# Designing a minibinder for a Plasmodiidae trafficking protein

The target is trafficking protein particle complex subunit 2-like protein, from Plasmodiidae.

Target sequence: MAIKSLCYLGEDDDILFFYSTEKSDELSSRFSVFAALDNLKKLTQSSEKKTEPYVGCIGVNLSLFSAYKNYAYVVKAIGLKIILTLDDSKNKYTDDMLKSIFLKLHQIYVDAVCNPFYADRLESDAFAKKIKKLIETS

Starting binder: NNDDDDDEELKKEIKELYEYFEEKIKPYAPYLRSGSGYQKKKDEYKALYEEYIKRIIEIKERRKNQ

Folding the sequences together gives this model.
Amino acid sequence: MAIKSLCYLGEDDDILFFYSTEKSDELSSRFSVFAALDNLKKLTQSSEKKTEPYVGCIGVNLSLFSAYKNYAYVVKAIGLKIILTLDDSKNKYTDDMLKSIFLKLHQIYVDAVCNPFYADRLESDAFAKKIKKLIETS
Amino acid sequence: NNDDDDDEELKKEIKELYEYFEEKIKPYAPYLRSGSGYQKKKDEYKALYEEYIKRIIEIKERRKNQ
């Protein structure tokens, strides 16, 4: 499975939701995401126009046996970032496929936060199941 | 005398090193929840990560030369 982890980030890059396909990797995966976000700051400072939320690859970290690439999708209007981490040795996704996945992830987020009884941010079992299903079917 | 599958020992060695890295960043886990938290401990994380990567490279280089 090429997708290693998925992270929703809010203001101040607060982790709103984190999913990893391997639970033992969570801390190092979170470090990888934040290190990549440093690169995102540099990339966006050099690029003045951001008409599209899909940024693409923002960084690479070495892990156990492979390189992991972090892909970013930024929705500035609501202070949302979505980071997908892929095992590059197993990656089968084109940019167009990744854009499609991010659009679905964005819609799942919107559906969850527009619920009038939404109290637990993105920590509900229902939200986690939707994410897991999307990752497993992608 | 020889439970030594070289590939299995290499995988075990790398996995143990990775687990050591995870253990070393564990006290900083509360800071890995926000951008500002990460920035407060960034130098510590990077130093540990760079040591981890250096040791991984050394292990792989040793295997190539055998």
């Amino acid at each position: 499975m090429a997708i290693k982890s998925l992270c929703y980030l809010g203001e101040d890059d607060d982790i709103l939701f984190f999913y990893s396909t391997e639970k033992s990797d969570e801390l190092s995966s979170r470090f990888s995401v934040f290190a990549a976000l440093d690169n995102l700051k540099k990339l966006t400072q050099s690029s003045e126009k951001k008409t599209e939320p899909y940024v693409g690859c923002i960084g690479v970290n070495l892990s156990l046996f492979s390189a992991y690439k972090n892909y970013a999708y930024v929705v500035k209007a609501i202070g949302l970032k979505i980071i997908l981490t892929l095992d590059d040795s197993k990656n089968k996704y084109t940019d167009d496929m990744l854009k499609s996945i991010f659009l679905k992830l964005h819609q799942i987020y919107v559906d969850a936060v527009c619920n009038p009884f939404y109290a637990d941010r993105l920590e509900s079992d229902a939200f986690a199941k939707k994410i897991k299903k999307l990752i497993e079917t992608s | 005398n020889n439970d030594d599958d070289d590939d299995e020992e290499l995988k075990k060695e790398i996995k143990e090193l990775y687990e050591y890295f995870e253990e070393k960043i564990k006290p900083y886990a509360p800071y890995l929840r926000s951008g500002s938290g990460y920035q407060k401990k960034k130098d510590e994380y990077k130093a540990l990560y760079e040591e981890y990567i250096k040791r991984i490279i050394e292990i792989k280089e040793r295997r190539k030369n055998q």

All structures and changes in binding described here come from computation, and none has been measured.

## The binder's helices and connecting loop

How does the starting binder fare with K11L+I14V+I25H+Y45H?

Prediction: It binds far worse, with no reliable pose. Originally, binder K11 and I14 rest on target F65, I25 on L27 and S28, and Y45 on F31. Polar histidines may suit these largely oily surfaces poorly, but no single substitution can be blamed.

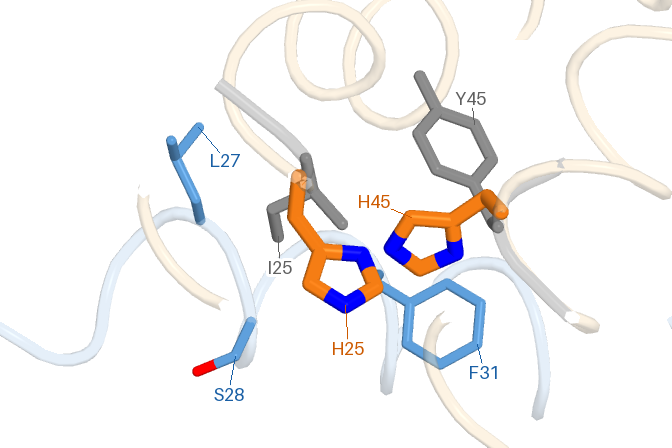
I25H and Y45H laid onto the earlier pose near target L27, S28 and F31, with old side chains gray, new ones orange and target residues blue. Each close-up shows one of several predicted models, with close polar atoms joined by dashes; only those that persist from model to model count as bonds in the text.

What does K11R+E22D+K26H+R33Q do?

Prediction: The score is about level, so the starting design stays. Binder R11 and H26 still lie against target F65 and L27. The shorter D22 loses the hydrogen bonds to target S28, while Q33 keeps the backbone bond to I15 and removes a positive charge near target R30. Losses and gains may cancel.

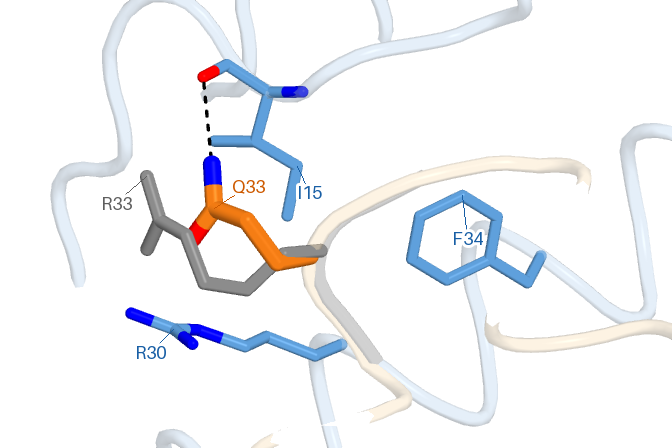
R33Q beside target I15, R30 and F34.

## Binder helix 2 and target F31, F34 and D38

What happens with Y45L alone?

Prediction: This candidate is a better predicted binder and becomes the best design so far. Leucine packs against target F31, as tyrosine did, and binder K46 gains a salt bridge to target D38. A smaller, wholly nonpolar side chain may fit more comfortably against the phenylalanine ring. Later candidates carry Y45L.

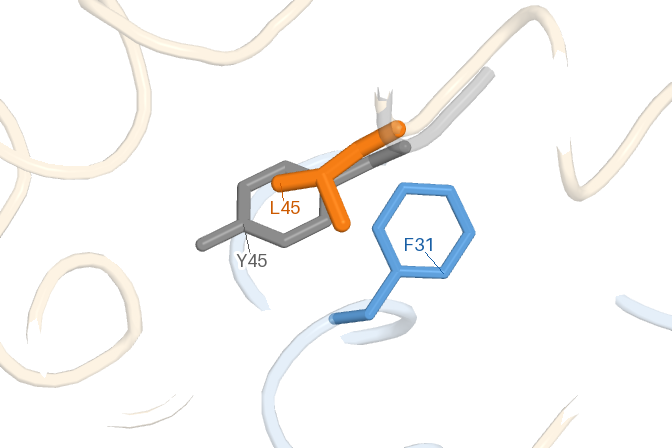
Y45L next to target F31.

What follows from adding E22D+S36N+Q39K+K42E?

Prediction: The result is far inferior by the score, and the pose shifts. Binder D22 makes no lasting contact, N36 only grazes target D14, and K39 leaves target D38 for D12 and D14. E42 gives up the salt bridge to D38, and the backbone bond from binder R33 to target I15 also disappears. Reversing a charge beside D38 is a plausible cause, though it is not tested alone.

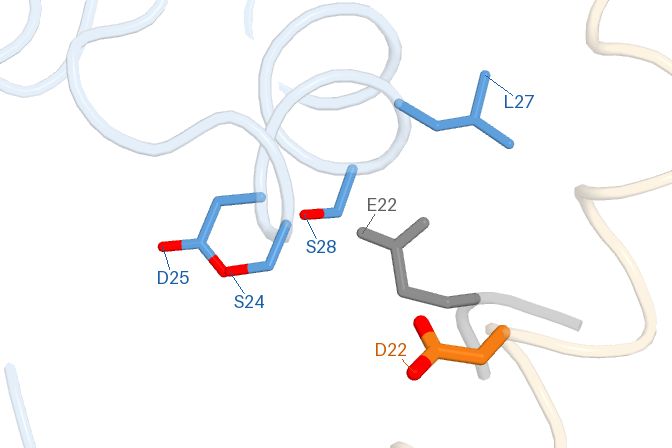
E22D near target S24, D25, L27 and S28.

What is the effect of Y38N?

Prediction: The candidate is predicted to bind far worse. In the best design so far, binder Y38 packs against target F31 and F34; with asparagine, no dependable pose emerges. A short polar amide probably cannot cover these aromatic rings as tyrosine does.

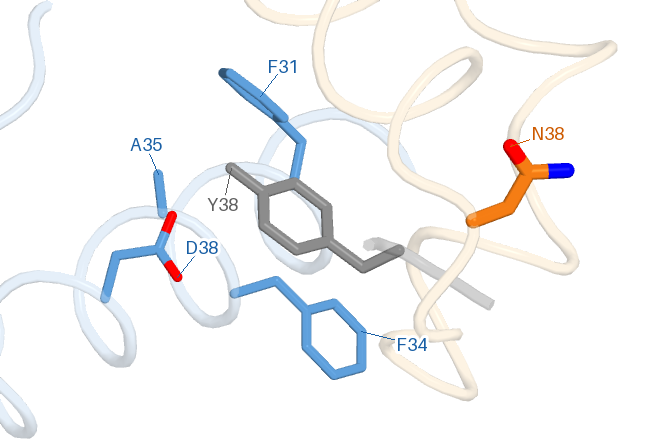
Y38N laid onto the earlier pose, by target F31, F34, A35 and D38.

And Y38M, at the same position?

Prediction: This too is a much poorer predicted binder, with an uncertain pose. Methionine is hydrophobic and fairly long, so oiliness alone seems insufficient against target F31 and F34. The site probably favors tyrosine's broad, rigid ring, although a role for its hydroxyl is not excluded.

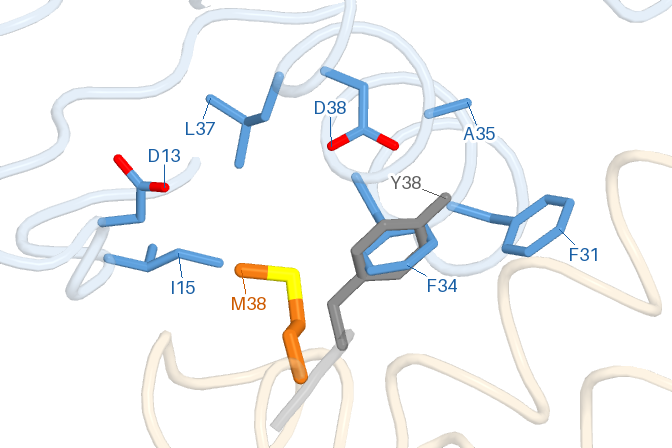
Y38M among target D13, I15, F31, F34, A35, L37 and D38.

## Target L62 to F65, and the binder's loop

How does I14L in helix 1 compare?

Prediction: Predicted binding is essentially unchanged, and isoleucine stays. Binder I14 touches target L64 and F65, whereas leucine touches only F65. The contact with L64 from this position appears dispensable.

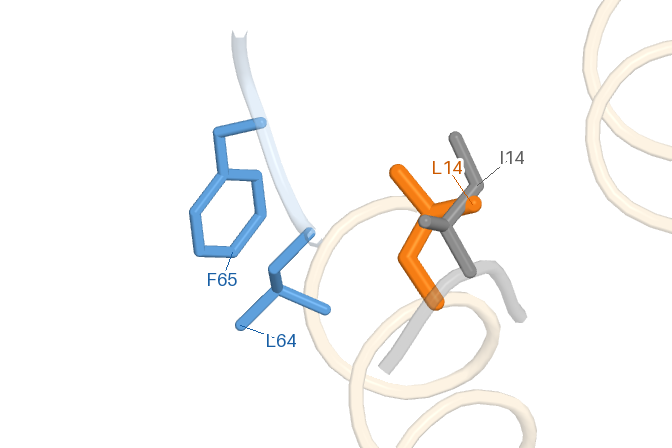
I14L beside target L64 and F65.

What about I14P?

Prediction: Again the score shows no real difference. Proline keeps the contact with target L64, but both it and binder K11 lose touch with F65. Proline usually disrupts helices, so this tolerance suggests that the early part of helix 1 contributes little to predicted binding. It is not carried forward.

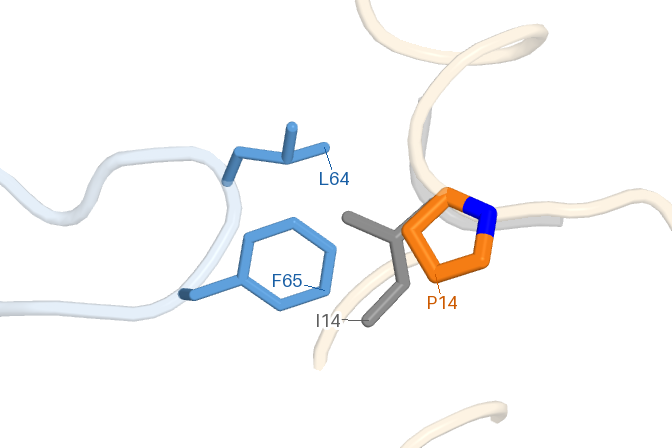
I14P with target L64 and F65.

What does I53L change in helix 2?

Prediction: The candidate is neither superior nor inferior by the score. Leucine rests on target L62 just as isoleucine does. The two have the same size and nonpolar character, and their different branching seems not to matter here.

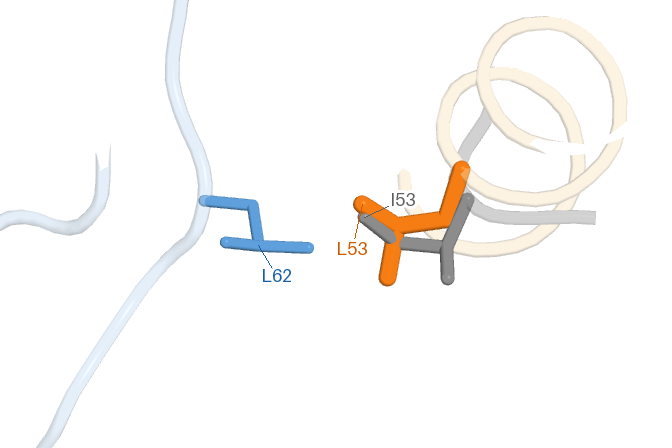
I53L against target L62.

How does the binder respond to A29V+L32F+S34N+Y52L?

Prediction: It is predicted to bind far worse, and no pose can be trusted. Beforehand, binder A29 touches target L27, loop residue L32 nestles against L27, R30 and F31, and S34 lies on D14, while Y52 only brushes L62 to L64. Larger side chains in and beside the loop may crowd a close fit, but their effects cannot be separated from that of Y52L.

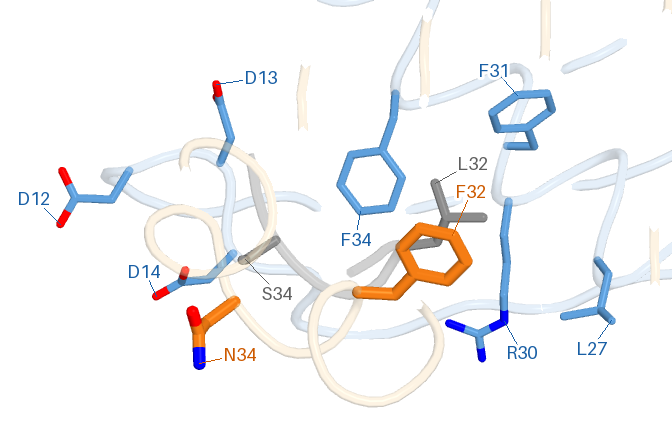
L32F and S34N near target D12, D13, D14, L27, R30, F31 and F34.

What comes of I53Y?

Prediction: It is about as good a predicted binder as the best design so far, which keeps I53. Tyrosine still packs against target L62, and binder Y49 picks up a contact with N61. Since isoleucine, leucine and tyrosine all serve, this position seems to accept varied hydrophobic shapes.

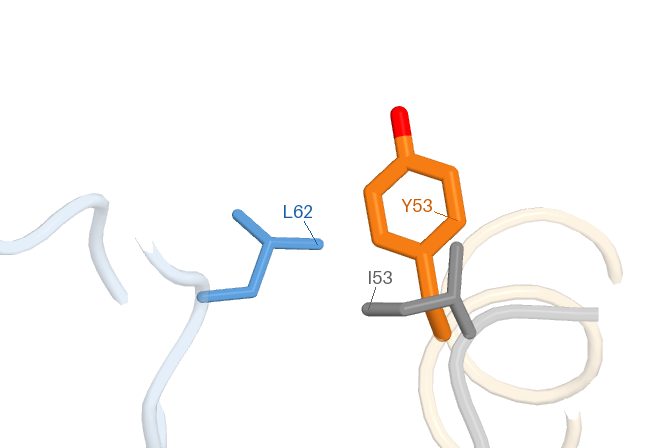
I53Y beside target L62.

## Polar positions on binder helix 2

What happens when K46L is introduced?

Prediction: The score holds steady, and lysine is retained. The salt bridge to target D38 gives way to packing against F31, while binder F21 and L32 gain contacts with target F31 and F34. Nonpolar contact may offset the lost charge pair, or that pair may never have been worth much.

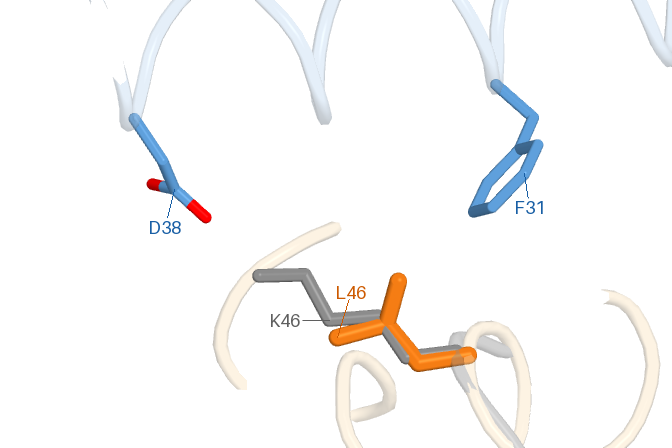
K46L near target F31 and D38.

How does Q39E fare?

Prediction: There is no appreciable change in predicted binding, so Q39 stays. Its hydrogen bond to target D38 is replaced by a close approach of negative charges, normally unfavorable. Binder Y49 gains a hydrogen bond and packing with target N61, which might compensate, but the contacts do not settle this.

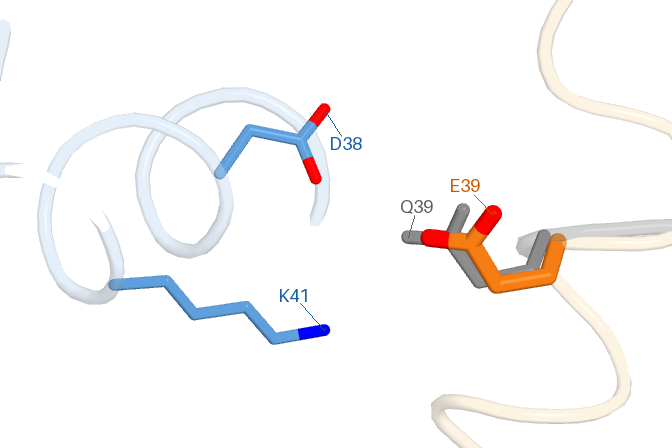
Q39E by target D38 and K41.

What does the charge reversal E50K do?

Prediction: The candidate is predicted to bind about equally well and is not kept. Neither glutamate nor lysine at binder position 50 makes sustained contact with the target, which probably explains why the charge makes little difference.

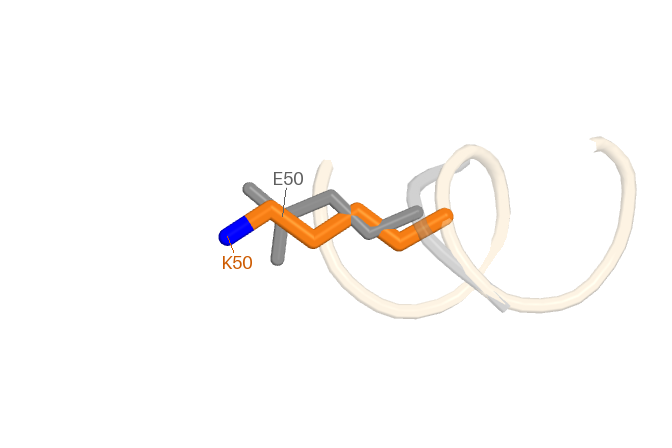
E50K, with no target residue close enough to be drawn.

## Binder helix 1 and its neighbors

What is the outcome of E22R+I25L+K26E+R33T?

Prediction: This candidate is superior by the score and becomes the best design so far. Binder E22 had bonded to target S28 but sat near the negative D25; R22 instead hydrogen-bonds to the side chain and backbone of S24. L25 keeps the packing on target L27 and S28, and E26 rests on L27, which K26 had only skimmed.

In the loop, T33 preserves the backbone bond to target I15 without putting a positive charge beside R30. Binder A29 also gains a backbone hydrogen bond to R30, and L32 reaches target F34. Relief of like-charge repulsion is a reasonable explanation, but the credit belongs to the set, which is carried forward whole.

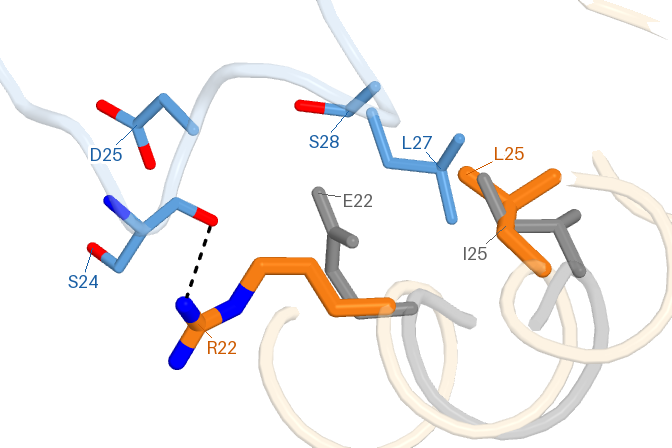
E22R and I25L beside target S24, D25, L27 and S28.

How does Y18W+R22Y+E26D+Y38K compare with that design?

Prediction: It is far inferior by the score and has no credible pose. The substitutions replace binder Y18, which hydrogen-bonds to target D25 and S28, along with R22 at S24, E26 at L27 and Y38 at F31 and F34. Given the earlier results at position 38, losing that tyrosine could be enough, so little can be concluded about the rest.

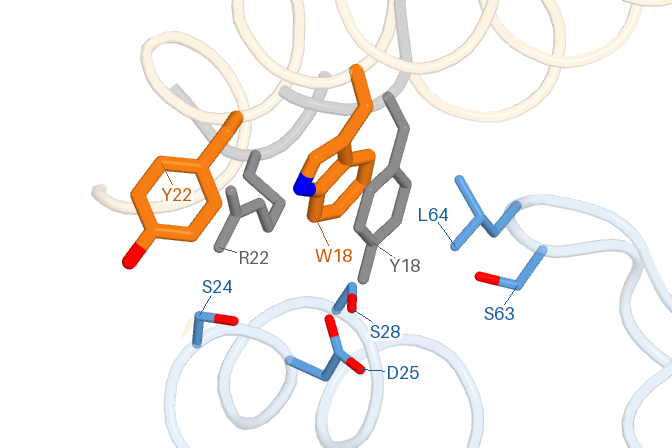
Y18W and R22Y laid onto the earlier pose, near target S24, D25, S28, S63 and L64.

What about I14F+R22E+L25I+Y52R?

Prediction: The candidate is a poorer predicted binder. F14 adds a contact with target S63, but E22 returns beside D25, trading hydrogen bonds to S24 for ones to L27 and S28, and I25 touches only L27. R52 loses the tyrosine's hydrogen bond to the backbone of target L64, and binder Y18 loses its bonds to D25 and S28. These losses may explain the decline, though no substitution is isolated.

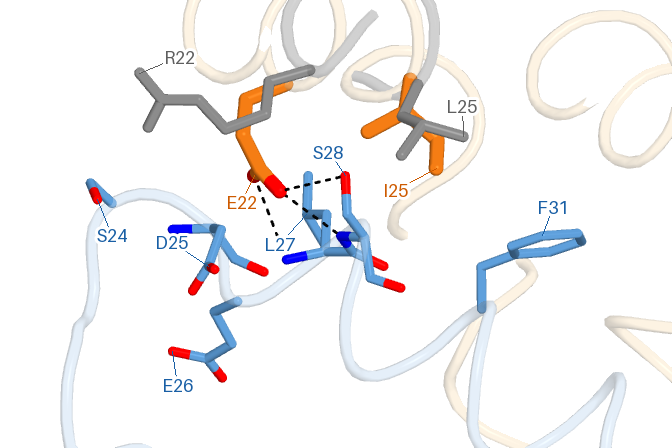
R22E and L25I near target S24, D25, E26, L27, S28 and F31.

What does K11R do on its own?

Prediction: Binding is predicted to stay much the same, and lysine remains. Both side chains are long and positively charged, and both lie against target F65, so they appear interchangeable here.

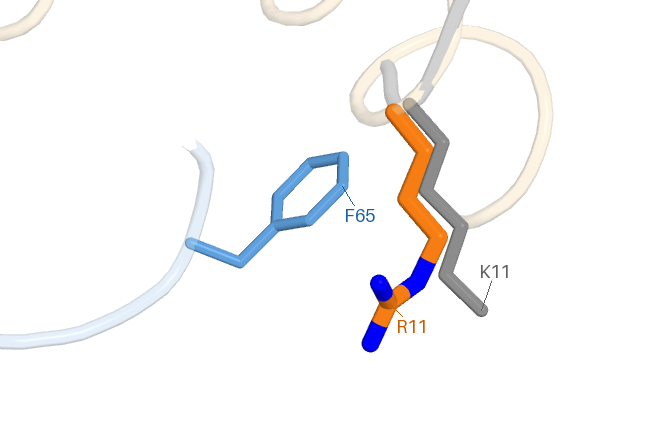
K11R beside target F65.

## The whole interface

The best design overall carries E22R+I25L+K26E+R33T+Y45L. It is predicted to bind far better than the starting binder, and its interface is modelled with confidence.

Final binder: NNDDDDDEELKKEIKELYEYFREKLEPYAPYLTSGSGYQKKKDELKALYEEYIKRIIEIKERRKNQ

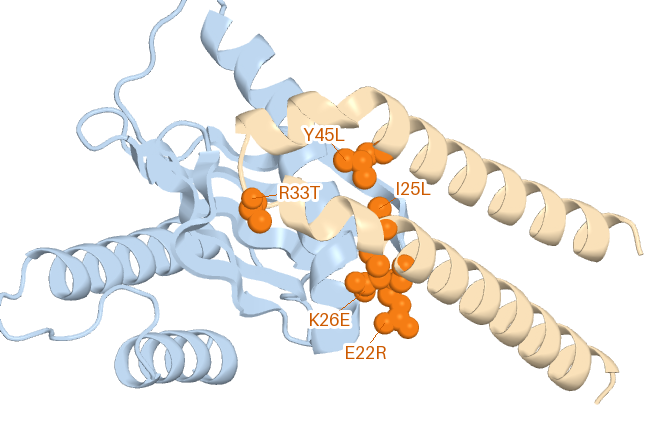
The final complex, with the target pale blue, the binder pale orange and side chains that differ from the start as orange spheres.

What does this target want from a binder?

The predictions favor close nonpolar packing around target F31 and F34. The clearest evidence is for tyrosine at binder position 38 and leucine at 45, with L32 and Y49 also covering this patch. Nearby, binder L25 and A29 rest on target L27, and the backbone of T33 and G35 pairs with target I15 and D12.

Around that core, the favored design places hydrogen-bonding and charged side chains: binder Y18 against target D25 and S28, R22 against S24, Y52 against the backbone of L64, and K42 against D38. An uncharged residue at binder position 33 avoids repulsion from target R30. These preferences are less certain, because they rest on combined substitutions. Binder positions 11, 14, 39, 46, 50 and 53 tolerate the single substitutions tried.

Above all, the predictions argue against replacing binder Y38 with a nonaromatic residue. More tentatively, they discourage histidines at binder positions 25 and 45, extra bulk in and beside the loop, and negative charge at 22 or 42.